# Substitutions in a minibinder against a betaproteobacterial cupin

Target, a cupin from Betaproteobacteria: MTTQGFVASHAKDARFERGLRSFFEYRDLGIHEATQGRVAAHVIRAAGGAAFLSQPHLHRTAFQLVYVLKGWIEFEYEGQGVVRLEAGSCVYQPPGIRHQELGHSDNVELFEVVLPGDFKTEEVSSVNP

Starting minibinder, 71 residues: QFSRKDFLDKFKKQFPSRSPDELEEQADTAYEFYKRDIKKAKKKSGKDPDKAEQRDLFKAALAHLERASAI

Predicted starting complex, target first:
């Protein structure tokens, strides 16, 4: 049995970096390294100055949880319609659920946990096949 | 040995519907992760990474970028 590392990540030391989506910035929380890739976690926020461009997609995950810390974000989900998430909202995105972001506030901040920590994202033609 | 273009070519293949500007930014970001990891590996071992290590770091940088995407 492999022993996982301990990590604490503090907001005062946060560094946001660009990621796969140009309209968001991502703060790595150290979980991927600490768990040897079993789990990934980020704080995600709107990036200033980037044009919003959203496409339907899915993630090849076993578990994905998103909690809204500030502002709001809106998605269309396969089979669920449009869901608006606000500060305090939490969504569980089942494995492979198709979804598309419809918009977010300029101040949005999200907390996200994903298992496994390394996964693939696939663009799809539509949220509902 | 891996360049920014190598990342761009990978992303064009994986995300064919993305705009050129988006792909360029993604390639820049992944390449920065890669260069950072190359420097870290060189500092840790005292020598430049070999071709096998470079390929591993290239794949790791692609994975790093994709982890920063999961919404």
């Amino acid at each position: 049995m492999t022993t996982q590392g301990f990590v604490a990540s503090h907001a005062k030391d946060a560094r946001f970096e660009r990621g796969l989506r140009s309209f968001f910035e991502y703060r790595d929380l150290g979980i991927h390294e600490a768990t040897q890739g079993r789990v990934a976690a980020h704080v995600i926020r709107a990036a200033g100055g980037a044009a919003f461009l959203s496409q339907p997609h899915l993630h090849r995950t076993a578990f994905q949880l998103v909690y809204v810390l500030k502002g709001w974000i809106e998605f269309e989900y396969e089979g669920q319609g449009v869901v608006r998430l606000e500060a305090g909202s939490c969504v569980y995105q089942p494995p492979g659920i198709r979804h598309q972001e419809l918009g977010h506030s300029d101040n949005v901040e999200l907390f996200e946990v994903v298992l496994p920590g390394d996964f693939k994202t696939e663009e799809v033609s539509s949220v509902n096949p | 040995q891996f360049s920014r273009k190598d990342f761009l070519d990978k992303f064009k293949k994986q995300f064919p519907s993305r705009s050129p500007d988006e792909l360029e930014e993604q390639a820049d970001t992944a390449y920065e992760f890669y260069k950072r990891d190359i420097k870290k590996a060189k500092k840790k071992s005292g020598k430049d990474p070999d071709k096998a290590e470079q390929r591993d770091l290239f794949k790791a940088a692609l994975a790093h970028l994709e982890r920063a995407s999961a919404i």

The site on the target combined a loop running from E17 to S22, a stretch from G117 to E123, and a group of strands bearing Y26, the histidines H57, H59 and H99, and the hydrophobic F75 and L110. The starting binder approached it with an early loop, its second and third helices, and a tail made of residues 68 to 71. Nothing here was measured in the laboratory, and all structures and effects on binding are computed predictions.

Each round altered the best design so far, called the reference, and was judged against it. Substitutions always refer to the binder.

Round 1. R18F improved the modelled interface. In the binder's early loop, arginine had formed a salt bridge with target E123 and a hydrogen bond to the backbone of target L20, but it also lay near the like charge of target R21. Phenylalanine gave up those polar bonds and rested against target L20 and Q55, while binder S17 gained a backbone hydrogen bond to target E123. A neutral ring probably suited this spot better, and the variant became the reference.

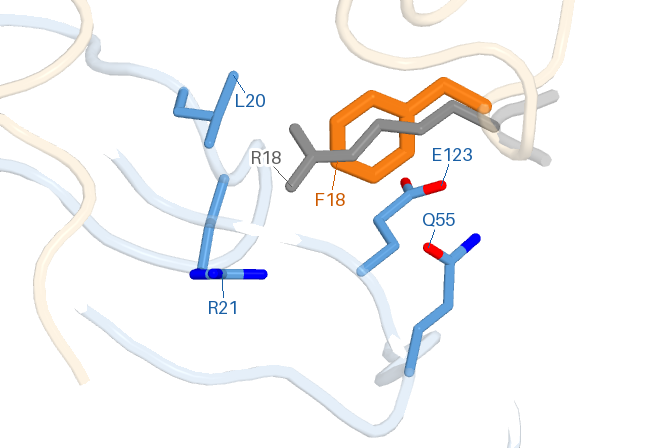
R18F beside target L20, R21, Q55 and E123, with the old side chain in gray, the new one in orange and target residues in blue. Only one of the repeated predictions is pictured each time, with dashes for its possible hydrogen bonds; the text follows the consensus of the predictions, so the two can differ.

Round 2. Q26F made the modelled interaction much weaker. From the second helix, glutamine had both touched target L20 and hydrogen-bonded to its backbone. Phenylalanine kept the touch but could not make the bond, and binder F18 lost its own contact with L20. The ring may have crowded its neighbour as well as removing a polar anchor.

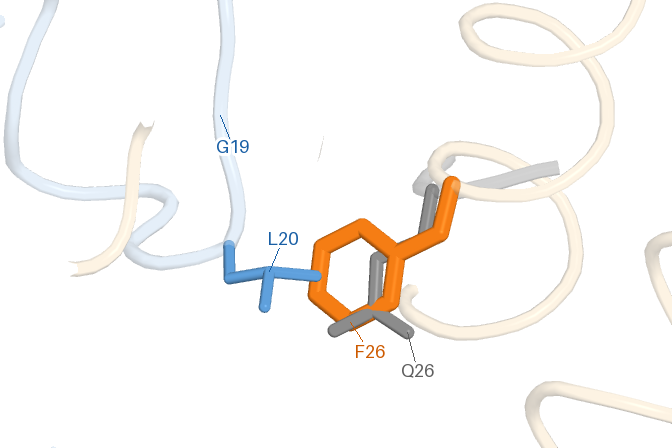
Q26F with target G19 and L20.

Round 3. With Q26F+F33Y, the modelled interface deteriorated sharply. Binder F33, also in the second helix, had only grazed the target, whereas tyrosine hydrogen-bonded to the backbone of target R18. However, position 26 again lost its bond to target L20, and binder F18 again left that leucine. Whatever the new hydroxyl offered, it did not rescue Q26F.

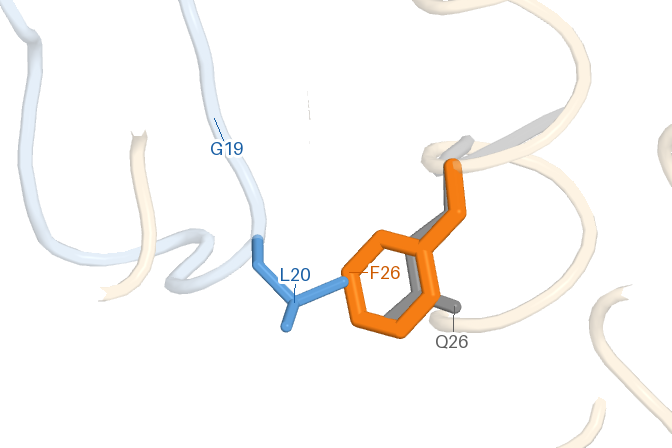
The Q26F substitution of this pair, near target G19 and L20.

Round 4. A63N+A68M strengthened the modelled interaction. In the third helix, asparagine turned a marginal contact with target D118 into a fuller one. In the tail, methionine preserved alanine's backbone hydrogen bonds to target L20 and Y26 and its contact with Y26, while extending to G19 and H42. Binder A70 also gained a backbone bond to target Y26. This round alone could not divide the credit, and both substitutions entered the reference.

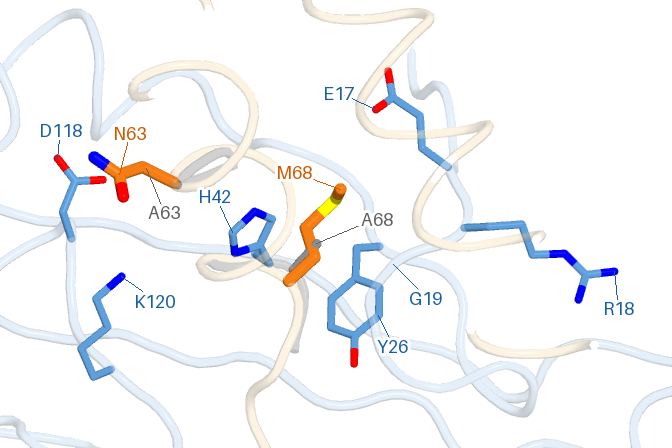
A63N+A68M among target E17, R18, G19, Y26, H42, D118 and K120.

Round 5. Q26F, now on the updated reference, was predicted to hurt badly. As before, the hydrogen bond to the backbone of target L20 vanished and binder F18 lost touch with that residue. Binder L65 gained contact with L20, but more hydrophobic contact there apparently could not replace what glutamine had supplied.

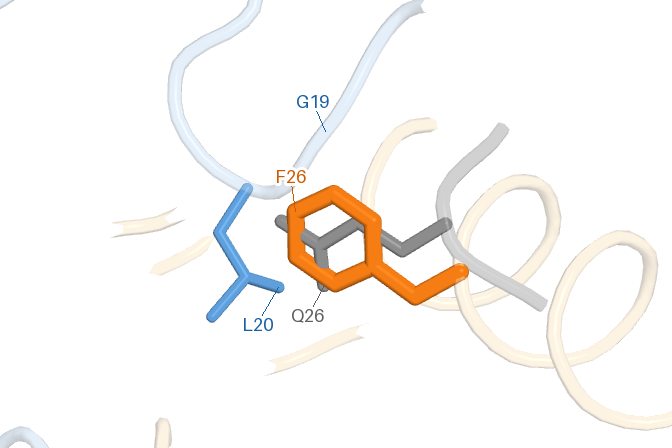
Q26F in the updated reference, with target G19 and L20.

Round 6. A70Q weakened the modelled interaction. This tail alanine had sat against target E112 and made a backbone hydrogen bond to target Y26. Glutamine exchanged these for contact with target H57 and a backbone bond to H59. A change in backbone partners suggests that the tail had shifted to accommodate the longer side chain.

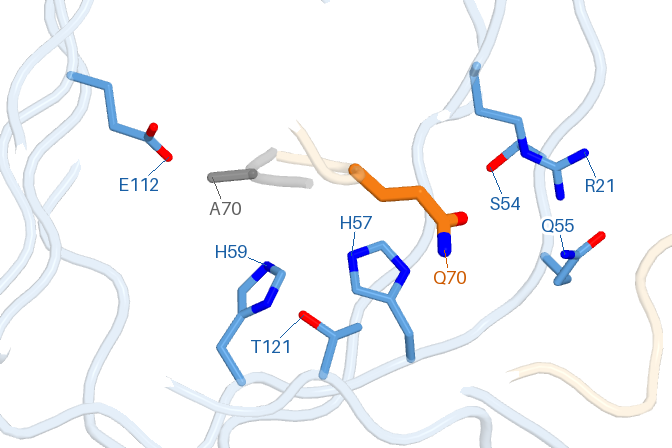
A70Q with nearby target residues, including H57, H59 and E112.

Round 7. The modelled interface deteriorated with F15S. In the early loop, phenylalanine had lain against target L20 and T121, whereas serine held no consistent contact. The backbone hydrogen bonds from binder S17 to target E123 and from binder S69 to target R21 also disappeared. The ring probably both covered target surface and steadied the segments around it.

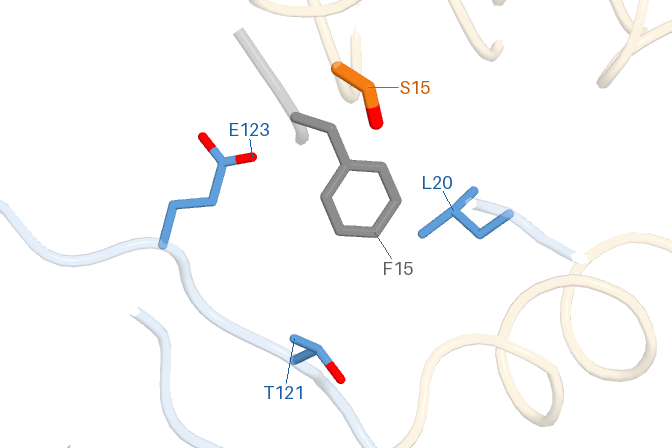
F15S with target L20, T121 and E123.

Round 8. N63A left the modelled interface essentially unchanged, and the reference kept N63. Restoring alanine reduced the contact with target D118 to a graze, at no evident cost. Because this undid only one of the round 4 substitutions, it pointed to A68M as the main source of that gain, probably through methionine's longer nonpolar reach.

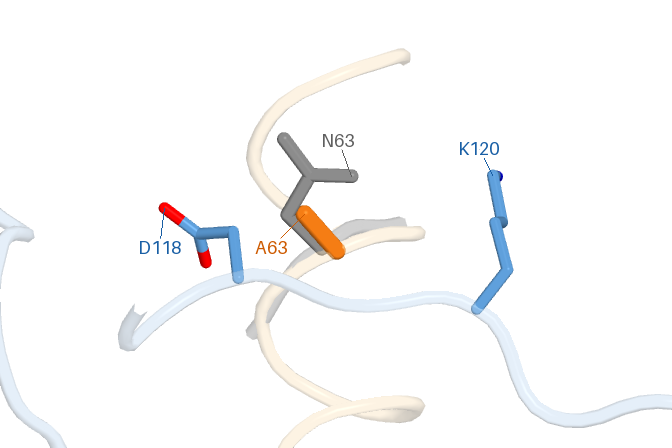
N63A beside target D118 and K120.

Round 9. F18R was expected to hurt considerably. Arginine recovered its salt bridge with target E123 but returned a positive charge to the vicinity of target R21. Contact with target Q55 was lost, as was the backbone bond from binder S17 to E123. The reversal agreed with round 1 and showed that gaining a salt bridge need not repay the accompanying losses.

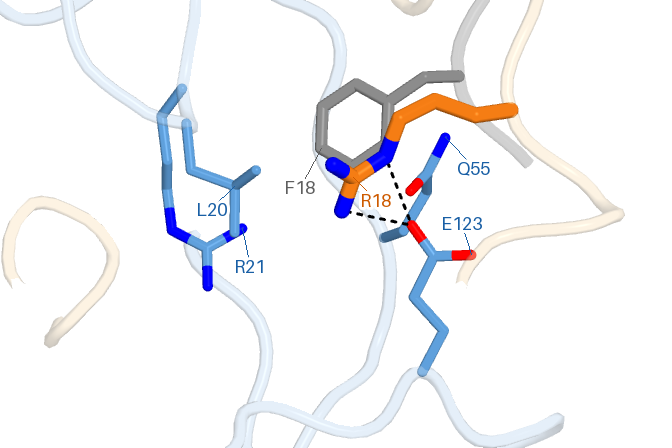
F18R among target L20, R21, Q55 and E123.

Round 10. F18M made the modelled interaction far weaker. Methionine still met target L20 but no longer reached Q55, and binder Q26 lost its hydrogen bond to the L20 backbone. Since methionine is uncharged, avoiding repulsion from target R21 could not be the whole story at this position. The broad, rigid shape of phenylalanine probably mattered too.

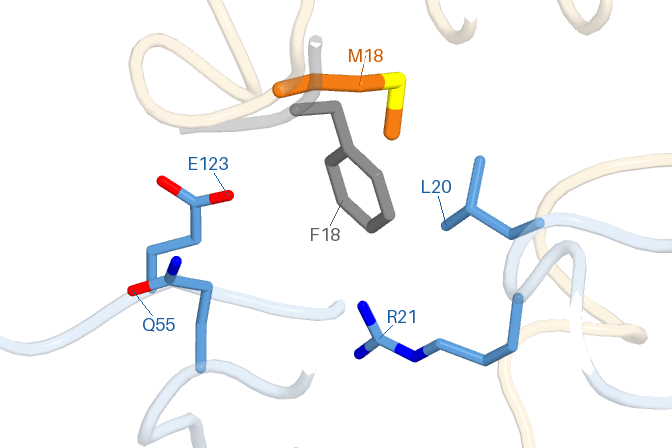
F18M among target L20, R21, Q55 and E123.

Round 11. F15I+E66L caused a large deterioration of the modelled interface. Isoleucine kept contact with target L20 but not T121. In the third helix, glutamate had lain along target K120, formed a salt bridge with it and hydrogen-bonded to the backbone of target T121; leucine did none of this. The salt bridge from binder E25 to target R18 also went. Either substitution could have contributed.

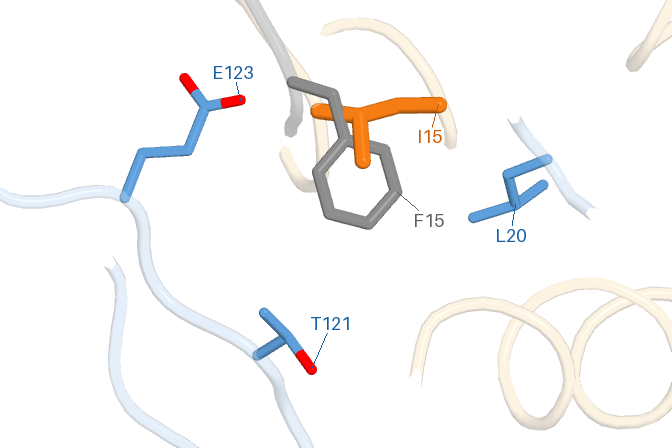
The F15I substitution of this pair, with target L20, T121 and E123.

Round 12. E22Y was predicted to hurt. In the second helix, glutamate had hydrogen-bonded to target S22. Tyrosine instead touched target L20 and bonded to its backbone, while binder F33 lost contact with target E17. The exchange looked reasonable chemically, and the contacts did not clearly explain the outcome.

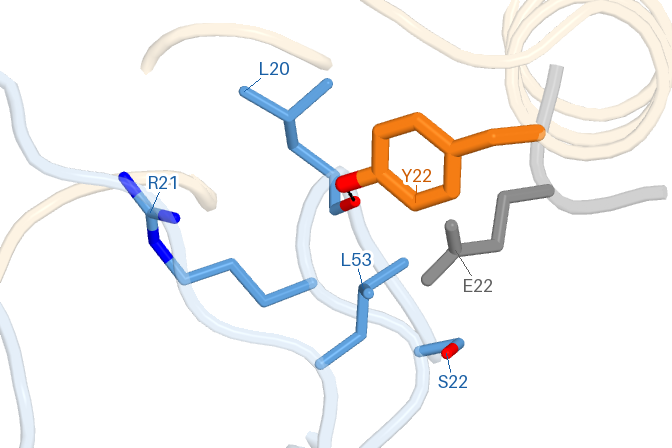
E22Y near target L20, R21, S22 and L53.

Round 13. With E66Y, the modelled interaction became much weaker. Tyrosine only brushed target F119, forfeiting the salt bridge with target K120 and the hydrogen bond to the T121 backbone. Made on its own, this substitution showed that replacing the glutamate could be enough for a large loss, probably because its carboxylate served both partners.

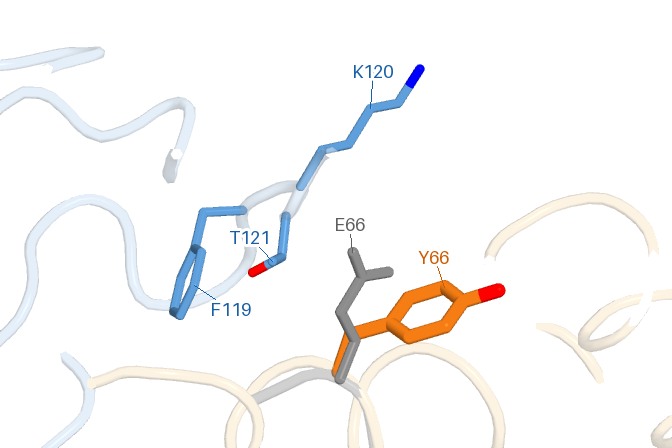
E66Y with target F119, K120 and T121.

Round 14. N63M+E66D was expected to hurt greatly. Methionine maintained contact with target D118. Aspartate retained the salt bridge with target K120 but, being one carbon shorter than glutamate, missed the backbone of target T121. Binder M68 also lost contact with target H42. Reach may therefore matter alongside charge at position 66, although N63M could have shared the blame.

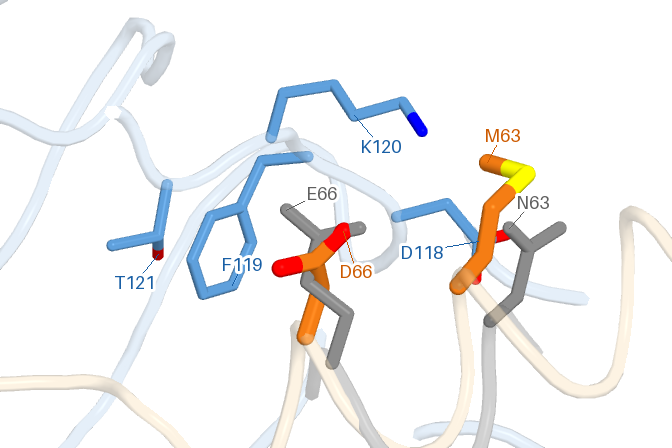
N63M+E66D beside target D118, F119, K120 and T121.

Round 15. The modelled interface deteriorated markedly with T29Y. Both threonine and tyrosine made only glancing contact with target R18 from the second helix, so direct contacts explained little. Elsewhere, the hydrogen bond from binder Q26 moved from the backbone of target L20 to that of G19, and binder F33 lost target E17. The bulky ring may have nudged the helix out of position.

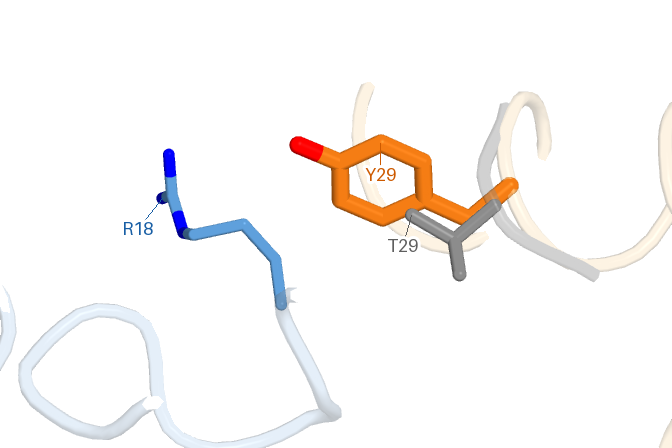
T29Y next to target R18.

Round 16. Q26L greatly weakened the modelled interaction. Leucine, close to glutamine in size, stayed against target L20 but could not hydrogen-bond to its backbone. Binder S69 also lost its backbone bond to target R21. With both leucine and phenylalanine faring poorly, the missing amide was a more likely explanation than bulk alone.

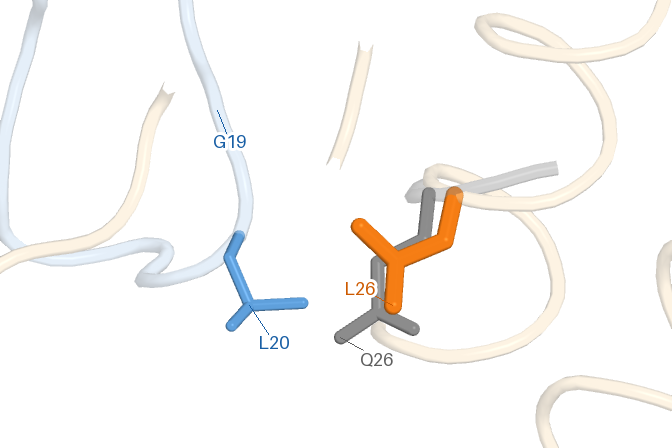
Q26L with target G19 and L20.

Round 17. E25S+E66R made the modelled interface deteriorate. Serine, in the second helix, gave up the salt bridge with target R18. Arginine lost glutamate's bonds to target K120 and T121 and merely skimmed F119. Both substitutions removed an acid facing a basic residue, so their effects could not be separated. The contacts did not explain why the loss was milder than with E66Y.

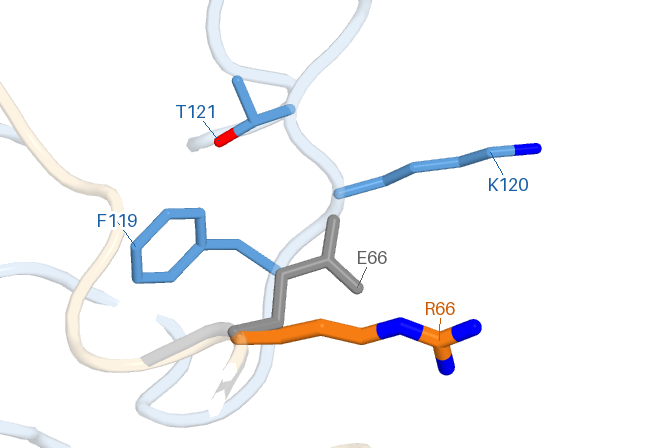
The E66R substitution of this pair, with target F119, K120 and T121.

Round 18. I71P improved the modelled interface. At the binder's C-terminus, proline retained the backbone hydrogen bonds to target H57, H59 and H99 and the contacts with F75 and L110, though it lost target V66. Elsewhere, binder H64 gained a hydrogen bond to target E17, and binder F18 met target R21. Proline restricts its own backbone and may have held the chain end in a suitable shape. This variant became the reference.

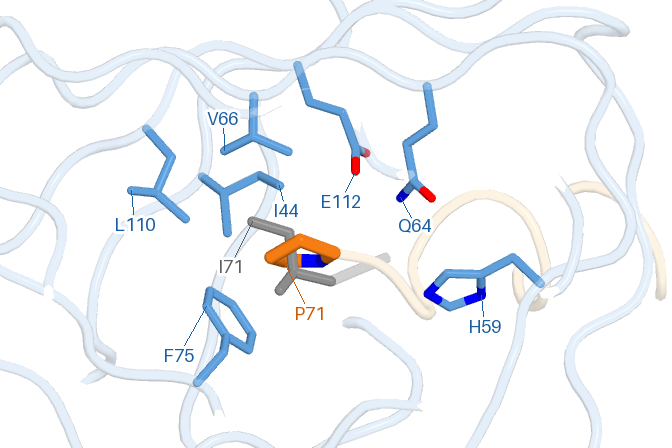
I71P with surrounding target residues, including H59, V66, F75 and L110.

Round 19. S17G+A70G made no appreciable difference to the modelled interaction, so the reference stood. In the early loop, G17 lost serine's side-chain hydrogen bond to target E123 but bonded through its backbone to both E123 and Q55. In the tail, G70 lost contact with target H59 but kept the backbone bond to Y26. Both positions seemed to work largely through their backbones, although opposing effects could have cancelled.

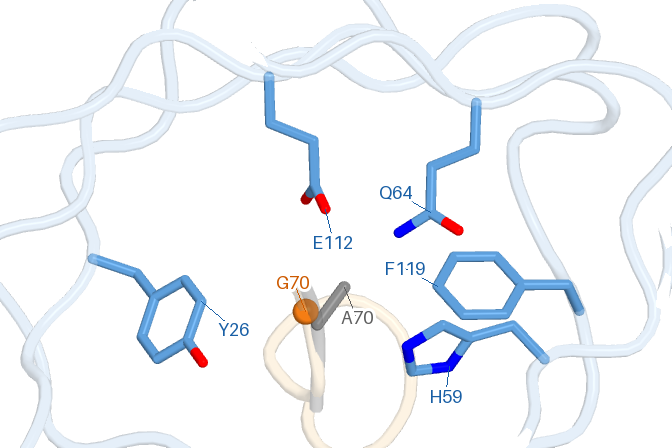
The A70G substitution of this pair, with target Y26, H59, Q64, E112 and F119.

The best design overall came from round 18 and carried R18F+A63N+A68M+I71P. Its interface was predicted with confidence and was much improved over the starting model.

Final minibinder: QFSRKDFLDKFKKQFPSFSPDELEEQADTAYEFYKRDIKKAKKKSGKDPDKAEQRDLFKAALNHLERMSAP

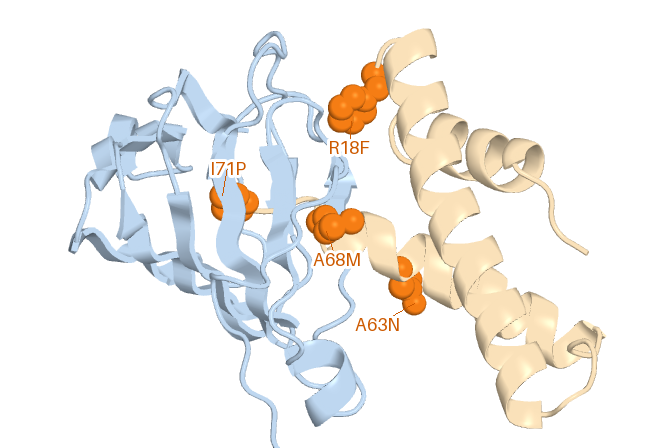
The final complex, with the target in pale blue, the binder in pale orange and side chains that differ from the start as orange spheres.

Against this target, the predictions favored surrounding L20 with nonpolar surface while also satisfying its backbone. That meant phenylalanine at binder positions 15 and 18, and a hydrogen-bonding glutamine at 26. At binder position 66 they favored glutamate, with the charge to pair with target K120 and the length to reach the T121 backbone. The salt bridges from binder E25 to target R18 and from binder R67 to target D118 were present in the final model, but neither was tested alone.

In the binder's tail, the models favored methionine at 68 against target G19 and Y26, a small residue at 70, and a terminal proline at 71 that met target F75 and L110 while its backbone engaged the histidines. Binder position 63 accepted either alanine or asparagine. The predictions argued against serine at binder position 15, arginine or methionine at 18, hydrophobic replacements at 26, bulky residues at 22, 29 and 70, and giving up the glutamate at 66.